Mutating a minibinder against a Synechococcales cAMP phosphodiesterase

The target was a cAMP phosphodiesterase from Synechococcales.

Target sequence, possibly a single domain of the protein: MVPVVMARDATDSKSASNDDIFLYSGIGSSYVCNARAAGIEFPKAVGIAAATYVQVLNGRHGGQVASAGNEKLSNEQLFAGAEFQVITGALQYCPKDVPTDVKSRVEEAIKRTKQKASE

Starting binder sequence: SDEEVEAIIDQLSGDFERLVEKGEDPEVAIKKTVKTFMDKHGEDDEELAEYFERELRKVLRRMRRRRRRQ

The two are predicted to dock like this:
């Protein structure tokens, strides 16, 4: 009788787990902070970080994120989420390197969220 | 934009799910997730905090449905 090897816990191994997202957003935010220290403009630094993040999600995870189920997200949805996570991470880790207009855009998005909550 | 609002909710949702997956009590994880986000952005609006808590309760219900099917 051949012993049966139990499959490892991988109920949704293709979709990016919440731990994967935490890691990728941290890497992206760290890149932005390093790029800013090297003199790269913030929009370019964020654009590169977000695009790289989306490439990882598409290449390793088929554009699927565990918190959104197994559904494939559009590139626009993936980029918007990646960009937001990278920006907010940069606000936490290197706030002096984030332009004031970017901080204001994030603050406006939060205010708009409150408006939607009241509707 | 609507995409930015969705990105905010998605960020909170992922942070919350990560805490619950690591064994935090869901009600504690909700409060912690919302507080962390509000503190990070210098927000103290009670109605906004309550809105985020309601959104995270929807996430909790979805997580419980997924767990039952699996």
């Amino acid at each position: 009788m051949v012993p049966v090897v139990m499959a490892r816990d991988a109920t949704d191994s293709k979709s990016a787990s919440n731990d994967d997202i935490f890691l990728y957003s941290g890497i992206g935010s760290s890149y932005v902070c390093n790029a800013r220290a090297a003199g790269i403009e913030f929009p370019k630094a964020v654009g590169i970080a977000a695009a790289t993040y989306v490439q990882v999600l598409n290449g390793r995870h088929g554009g699927q994120v565990a918190s959104a189920g197994n559904e494939k997200l559009s590139n626009e949805q993936l980029f918007a989420g990646a960009e937001f996570q990278v920006i907010t991470g940069a606000l936490q880790y290197c706030p002096k390197d984030v332009p004031t207009d970017v901080k204001s855009r994030v603050e406006e998005a939060i205010k708009r969220t409150k408006q939607k909550a009241s509707e | 934009s609507d995409e930015e609002v969705e990105a905010i909710i998605d960020q909170l949702s992922g942070d919350f799910e990560r805490l619950v997956e690591k064994g935090e009590d869901p009600e504690v994880a909700i409060k912690k997730t919302v507080k962390t986000f509000m503190d990070k952005h210098g927000e103290d609006d009670e109605e906004l905090a309550e809105y985020f808590e309601r959104e995270l309760r929807k996430v909790l219900r979805r997580m419980r449905r997924r767990r039952r099917r699996q």

All structures and effects on binding described here were computed predictions, plausible but not measured.

In trial 1, the binder mutation E17N was predicted to render the design less potent at binding than the starting sequence, which served as the reference. E17, in the binder's first helix, had made a hydrogen bond to target N18 and rested against target S67. The shorter asparagine still touched N18 but kept neither of those interactions, perhaps for lack of reach. New contacts between binder Q11 and target Q85 did not compensate, and the mutation was dropped.

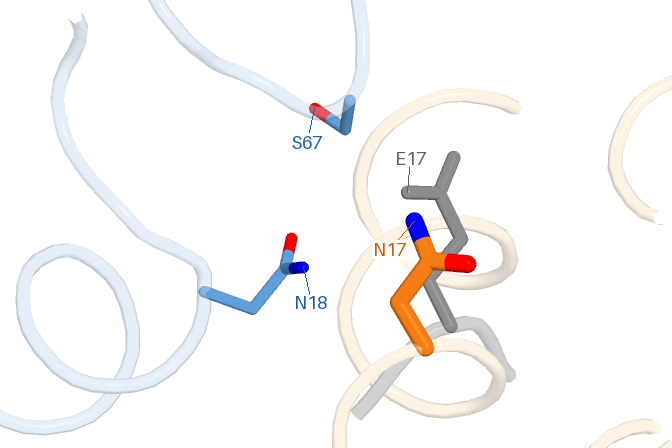
E17N beside target N18 and S67, with the old side chain in gray, the new one in orange and target residues in blue. Throughout, dashed lines are the polar contacts of just the one model drawn; the text goes by what most predictions agree on, which may be fewer bonds.

In trial 2, E43Y was evaluated for its effect on binding, and the prediction was strongly unfavorable. E43, in the loop between the binder's second and third helices, had lain against target I110. With tyrosine there, the binder could not be placed reliably on the target. Either the bulky ring or the loss of negative charge may have been responsible, and the glutamate stayed.

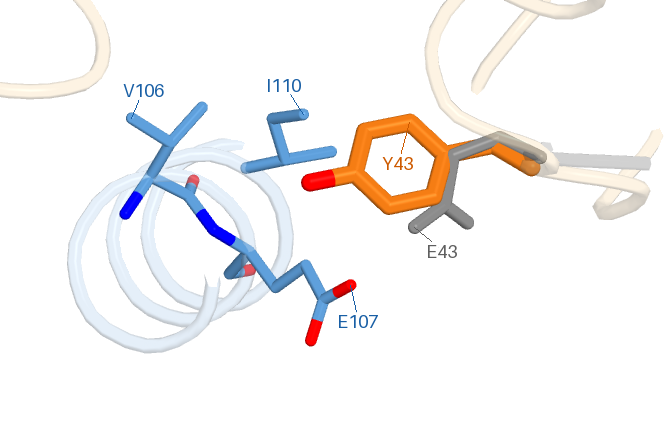
E43Y laid onto the earlier design's pose, with target V106, E107 and I110.

Relative to the reference, E43K in trial 3 made the modelled interaction much weaker. Lysine offered a flexible chain that could in principle have leaned on target I110 as glutamate did, yet no dependable binding arrangement emerged. Two very different replacements had now been rejected, suggesting that the acidic group itself mattered.

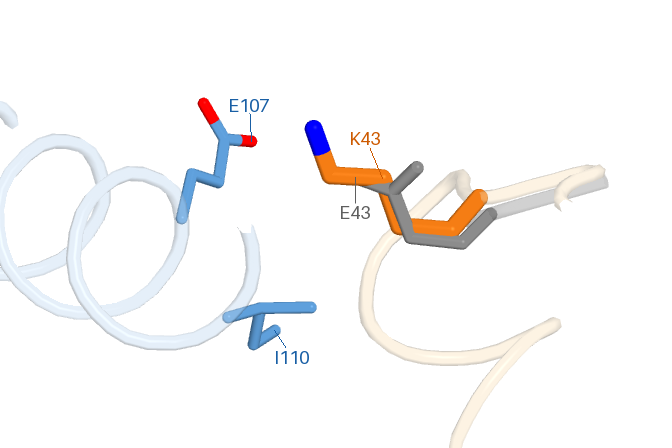
E43K with target E107 and I110.

H41M, in trial 4, was predicted to be highly detrimental to binding and was discarded. H41, in the binder's second helix, had sat against target T88 and I110. Methionine often suits nonpolar neighbors, but it has neither histidine's flat ring nor its polar nitrogens. The variant's position on the target was too uncertain to show whether either feature was missed.

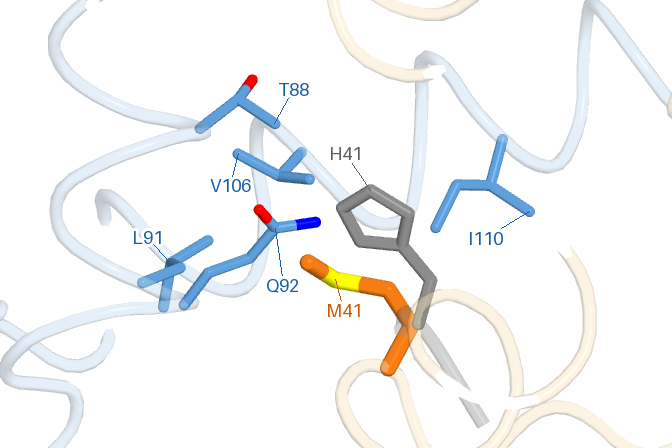
H41M among target T88, L91, Q92, V106 and I110.

In trial 5, E21S was predicted to leave the binder less potent than the reference. E21, in the binder's first helix, had formed a hydrogen bond with target N18, whereas serine, probably too short to span the gap, found no lasting partner. Elsewhere, binder R18 came away from target N18 and binder Q11 from target F84, while binder E4 and E47 gained contacts with target F84 and S118, respectively. The reference was unchanged.

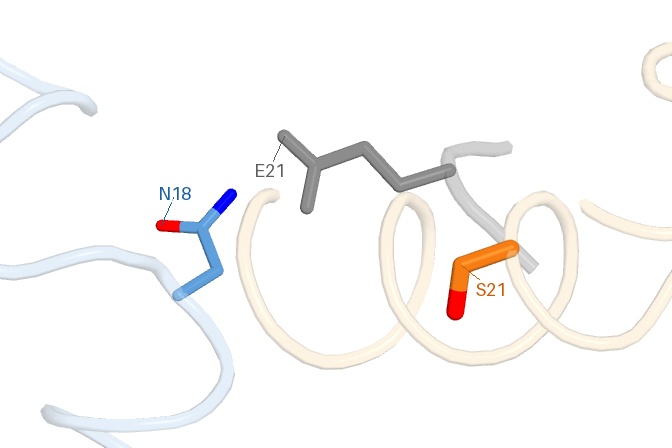
E21S beside target N18.

Trial 6 evaluated A7I, and the predicted effect on binding was favorable. A7, in the binder's first helix, had touched only target F84. Isoleucine kept that contact and extended to target A80, plausibly covering more of this nonpolar patch than alanine's lone methyl group could. Binder E47 also gained packing and a hydrogen bond with target S118, so the benefit may not have been purely local. The A7I design became the reference.

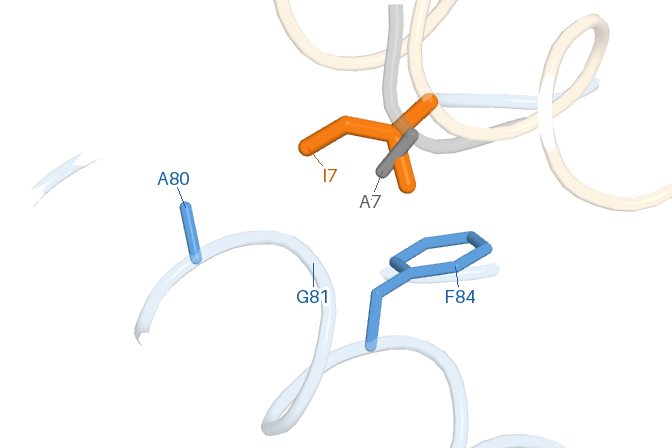
A7I with target A80, G81 and F84.

Relative to this new reference, Y51K in trial 7 made the predicted interaction far weaker. Y51, in the binder's third helix, had lain across target T113 and A117. The lysine variant gave no trustworthy model of the complex and was dropped. A slender, charged chain was presumably a poor substitute for a broad ring over these small side chains.

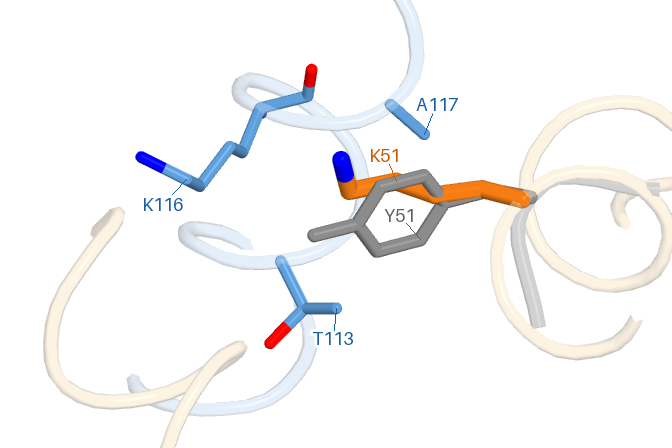
Y51K laid onto the earlier design's pose, with target T113, K116 and A117.

Y51E, in trial 8, was expected to be very harmful to binding. Once again the binder could not be positioned with confidence, so there were no new contacts to compare with those of tyrosine on target T113 and A117. That both charges fared so poorly pointed to loss of the ring, or to a cost of any charge here. The binder kept Y51.

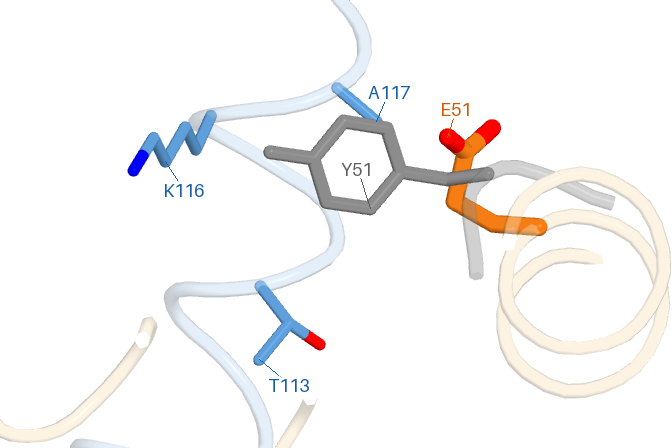
Y51E with target T113, K116 and A117.

In trial 9, R54E was predicted to render the binder less potent and was not kept. R54, in the binder's third helix, had only grazed target A117, and glutamate made no persistent contact with the target. So small a change in contacts did not explain the outcome.

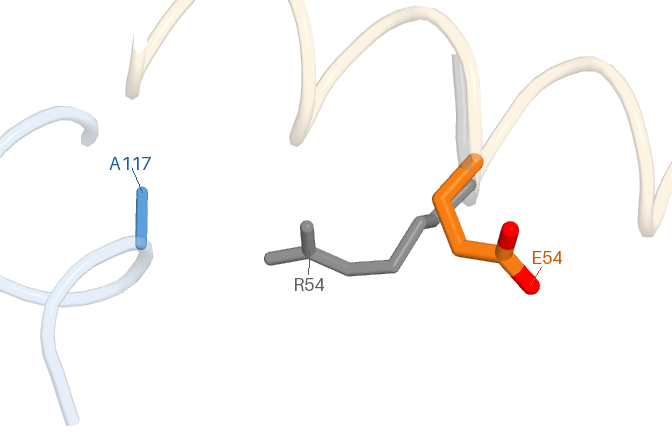
R54E near target A117.

K40Y was assessed in trial 10, and the computed verdict on binding was strongly unfavorable. K40, in the binder's second helix, had rested on target Q92. Tyrosine preserved that packing and added a hydrogen bond to the same residue, so the contacts gave no reason for the large setback. An extra hydrogen bond was no guarantee of a better design, and lysine stayed.

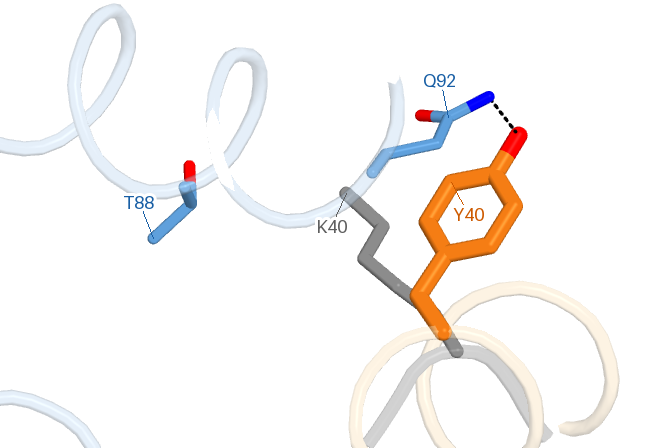
K40Y with target T88 and Q92.

Trial 11 returned to E43K, now on the A7I reference, and the mutation made the modelled interaction much weaker. In this reference, binder E43 both touched target I110 and formed a salt bridge with target K114. Lysine kept the I110 contact but paired with target E107, while binder D45 took over the bridge to K114 and binder E47 lost its hold on target S118. The rearranged charge pairs were apparently no substitute for the originals, consistent with a preference for glutamate in this loop. The mutation was rejected again.

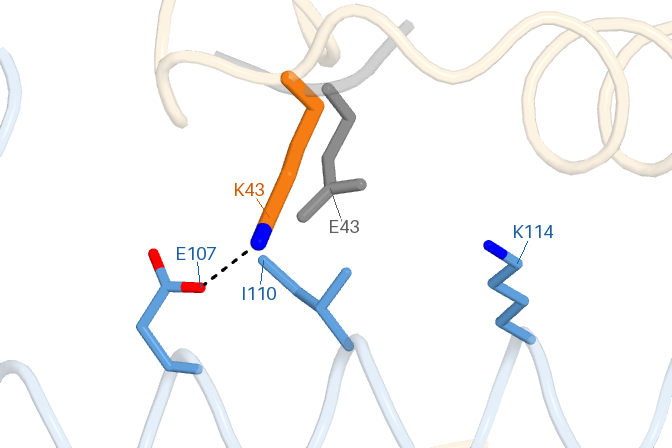
E43K with target E107, I110 and K114.

I7L, in trial 12, was predicted to be beneficial for binding relative to the reference. Leucine gave up isoleucine's contact with target A80 but stayed on target F84. One helical turn along, binder Q11 gained packing and a hydrogen bond with target Q85, and farther away binder R18 settled against target D19. Reaching A80 was therefore not essential. A larger nonpolar side chain beside F84 may have been the shared advantage over alanine, with leucine's branching suiting the helix better than isoleucine's. The L7 design became the reference.

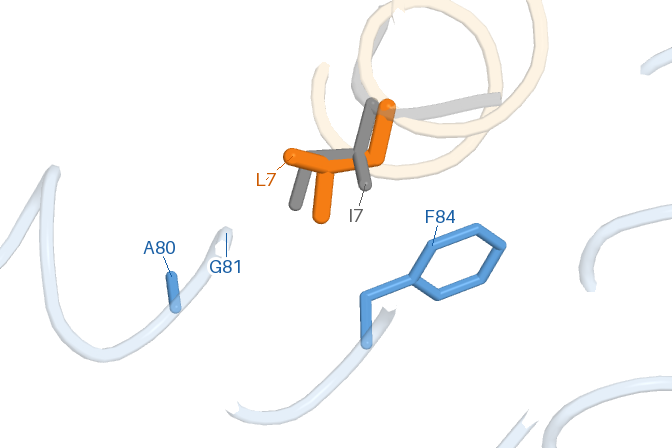
I7L with target A80, G81 and F84.

In trial 13, H41L was predicted to make the binder less potent than the L7 reference. Leucine touched target I110 just as histidine had, but binder I8 lost its own contact with I110, and binder Q11 parted from target Q85. New contacts from binder K40 to target T88 and from binder D45 to target K114 did not make up the difference. Together with the methionine result, this suggested that nonpolar bulk alone could not replace the histidine, which was retained.

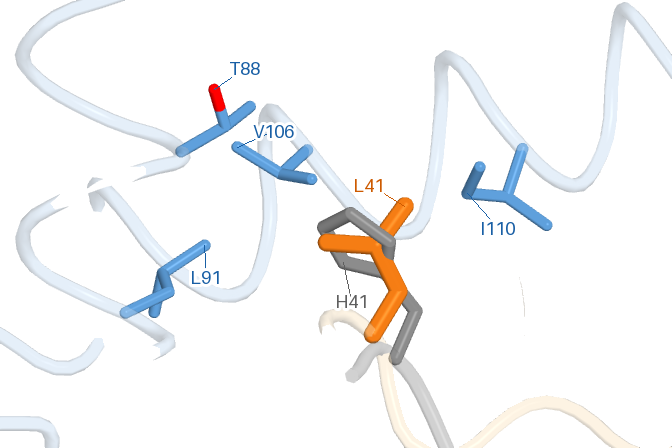
H41L among target T88, L91, V106 and I110.

Trial 14 evaluated K40Y on the L7 reference, and the prediction for binding was unfavorable. As before, tyrosine added a hydrogen bond to target Q92, which lysine had simply leaned on. This time binder Q11 also lost its contacts with target Q85. That loss may have contributed here, but it could not account for the earlier K40Y result, so the preference for lysine remained unexplained. The reference stood.

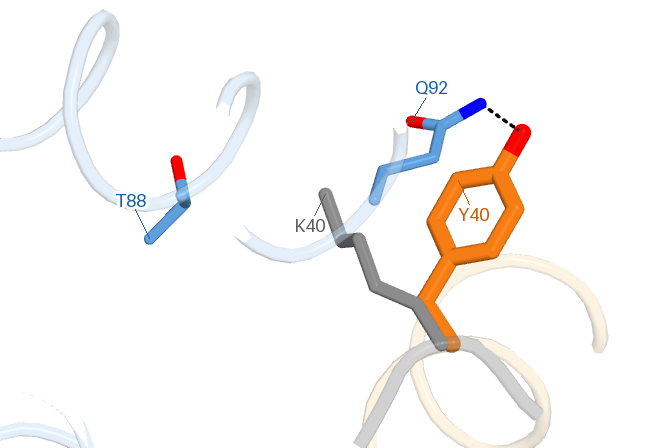
K40Y beside target T88 and Q92.

Relative to the reference, E17Y in trial 15 made the predicted interaction weaker and was set aside. Tyrosine lay against target N18 and S67 but did not reproduce glutamate's hydrogen bond to N18. Binder E21 gained packing on N18, while binder Q11 let go of target Q85. Both asparagine and tyrosine at position 17 had thus touched N18 without bonding to it, suggesting that the hydrogen bond was worth more than contact alone.

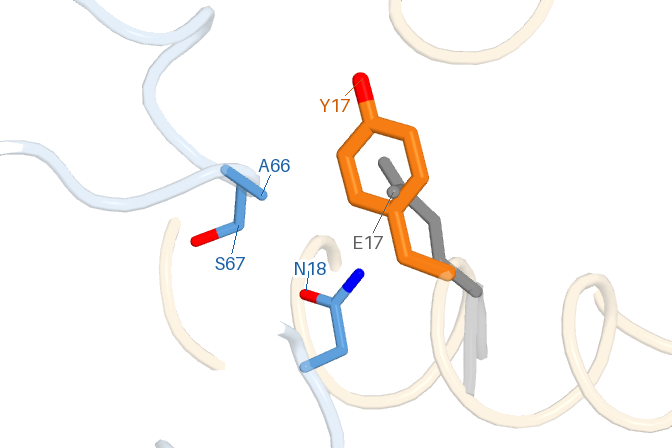
E17Y with target N18, A66 and S67.

E4D, in trial 16, was expected to benefit binding relative to the reference. E4, near the start of the binder's first helix, had touched target A109. Aspartate kept that contact and also lay against target R112, forming a salt bridge with it, while binder Y51 gained a contact with target K116. Since the charge was unchanged, the shorter side chain probably held its carboxylate in a better place to meet the arginine. E4D was carried forward.

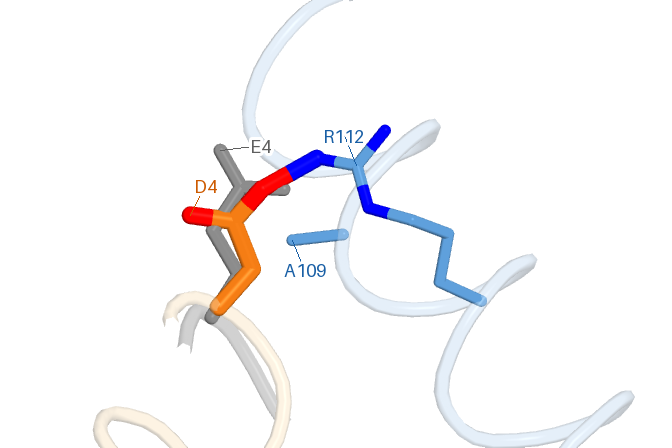
E4D with target A109 and R112.

The best design overall was E4D+A7L, with position 7 reached by way of isoleucine. It was predicted to bind far better than the starting design, and its interface was modelled with confidence.

Final binder sequence: SDEDVELIIDQLSGDFERLVEKGEDPEVAIKKTVKTFMDKHGEDDEELAEYFERELRKVLRRMRRRRRRQ

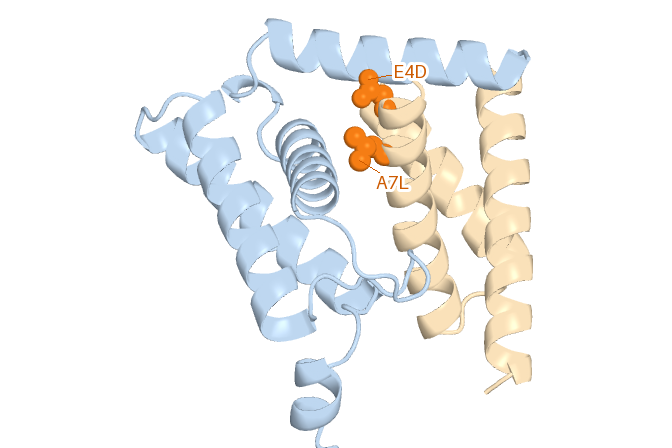
The whole final complex, with the target in pale blue, the binder in pale orange and the side chains of E4D+A7L as orange spheres.

Taken together, the predictions favored a binder that covered target F84, A109, I110 and T113 with nonpolar and aromatic side chains. Binder V5, L7, I8, F37, L48, Y51 and F52 supplied that surface, although only positions 7 and 51 among them were varied. Leucine did best of the residues tried at position 7, and tyrosine did far better than either charged residue at position 51. Beside target I110, binder position 41 favored histidine over methionine or leucine.

Around that core, the predictions favored well-placed acidic side chains on the binder: aspartate at 4 for target R112, glutamate at 43 for target K114, and glutamates at 17 and 21 for target N18. The final model also held hydrogen bonds from binder Q11 to target Q85 and T88 and from binder E47 to target S118, along with salt bridges from binder R18 and K22 to target D19 and from binder D2 to target K116, none of them tested directly. The predictions argued most strongly against replacing binder E43, putting a charge at 51 or methionine at 41, and against tyrosine at 40. They also disfavored reversing the charge of binder R54 and giving up the hydrogen bonds to target N18.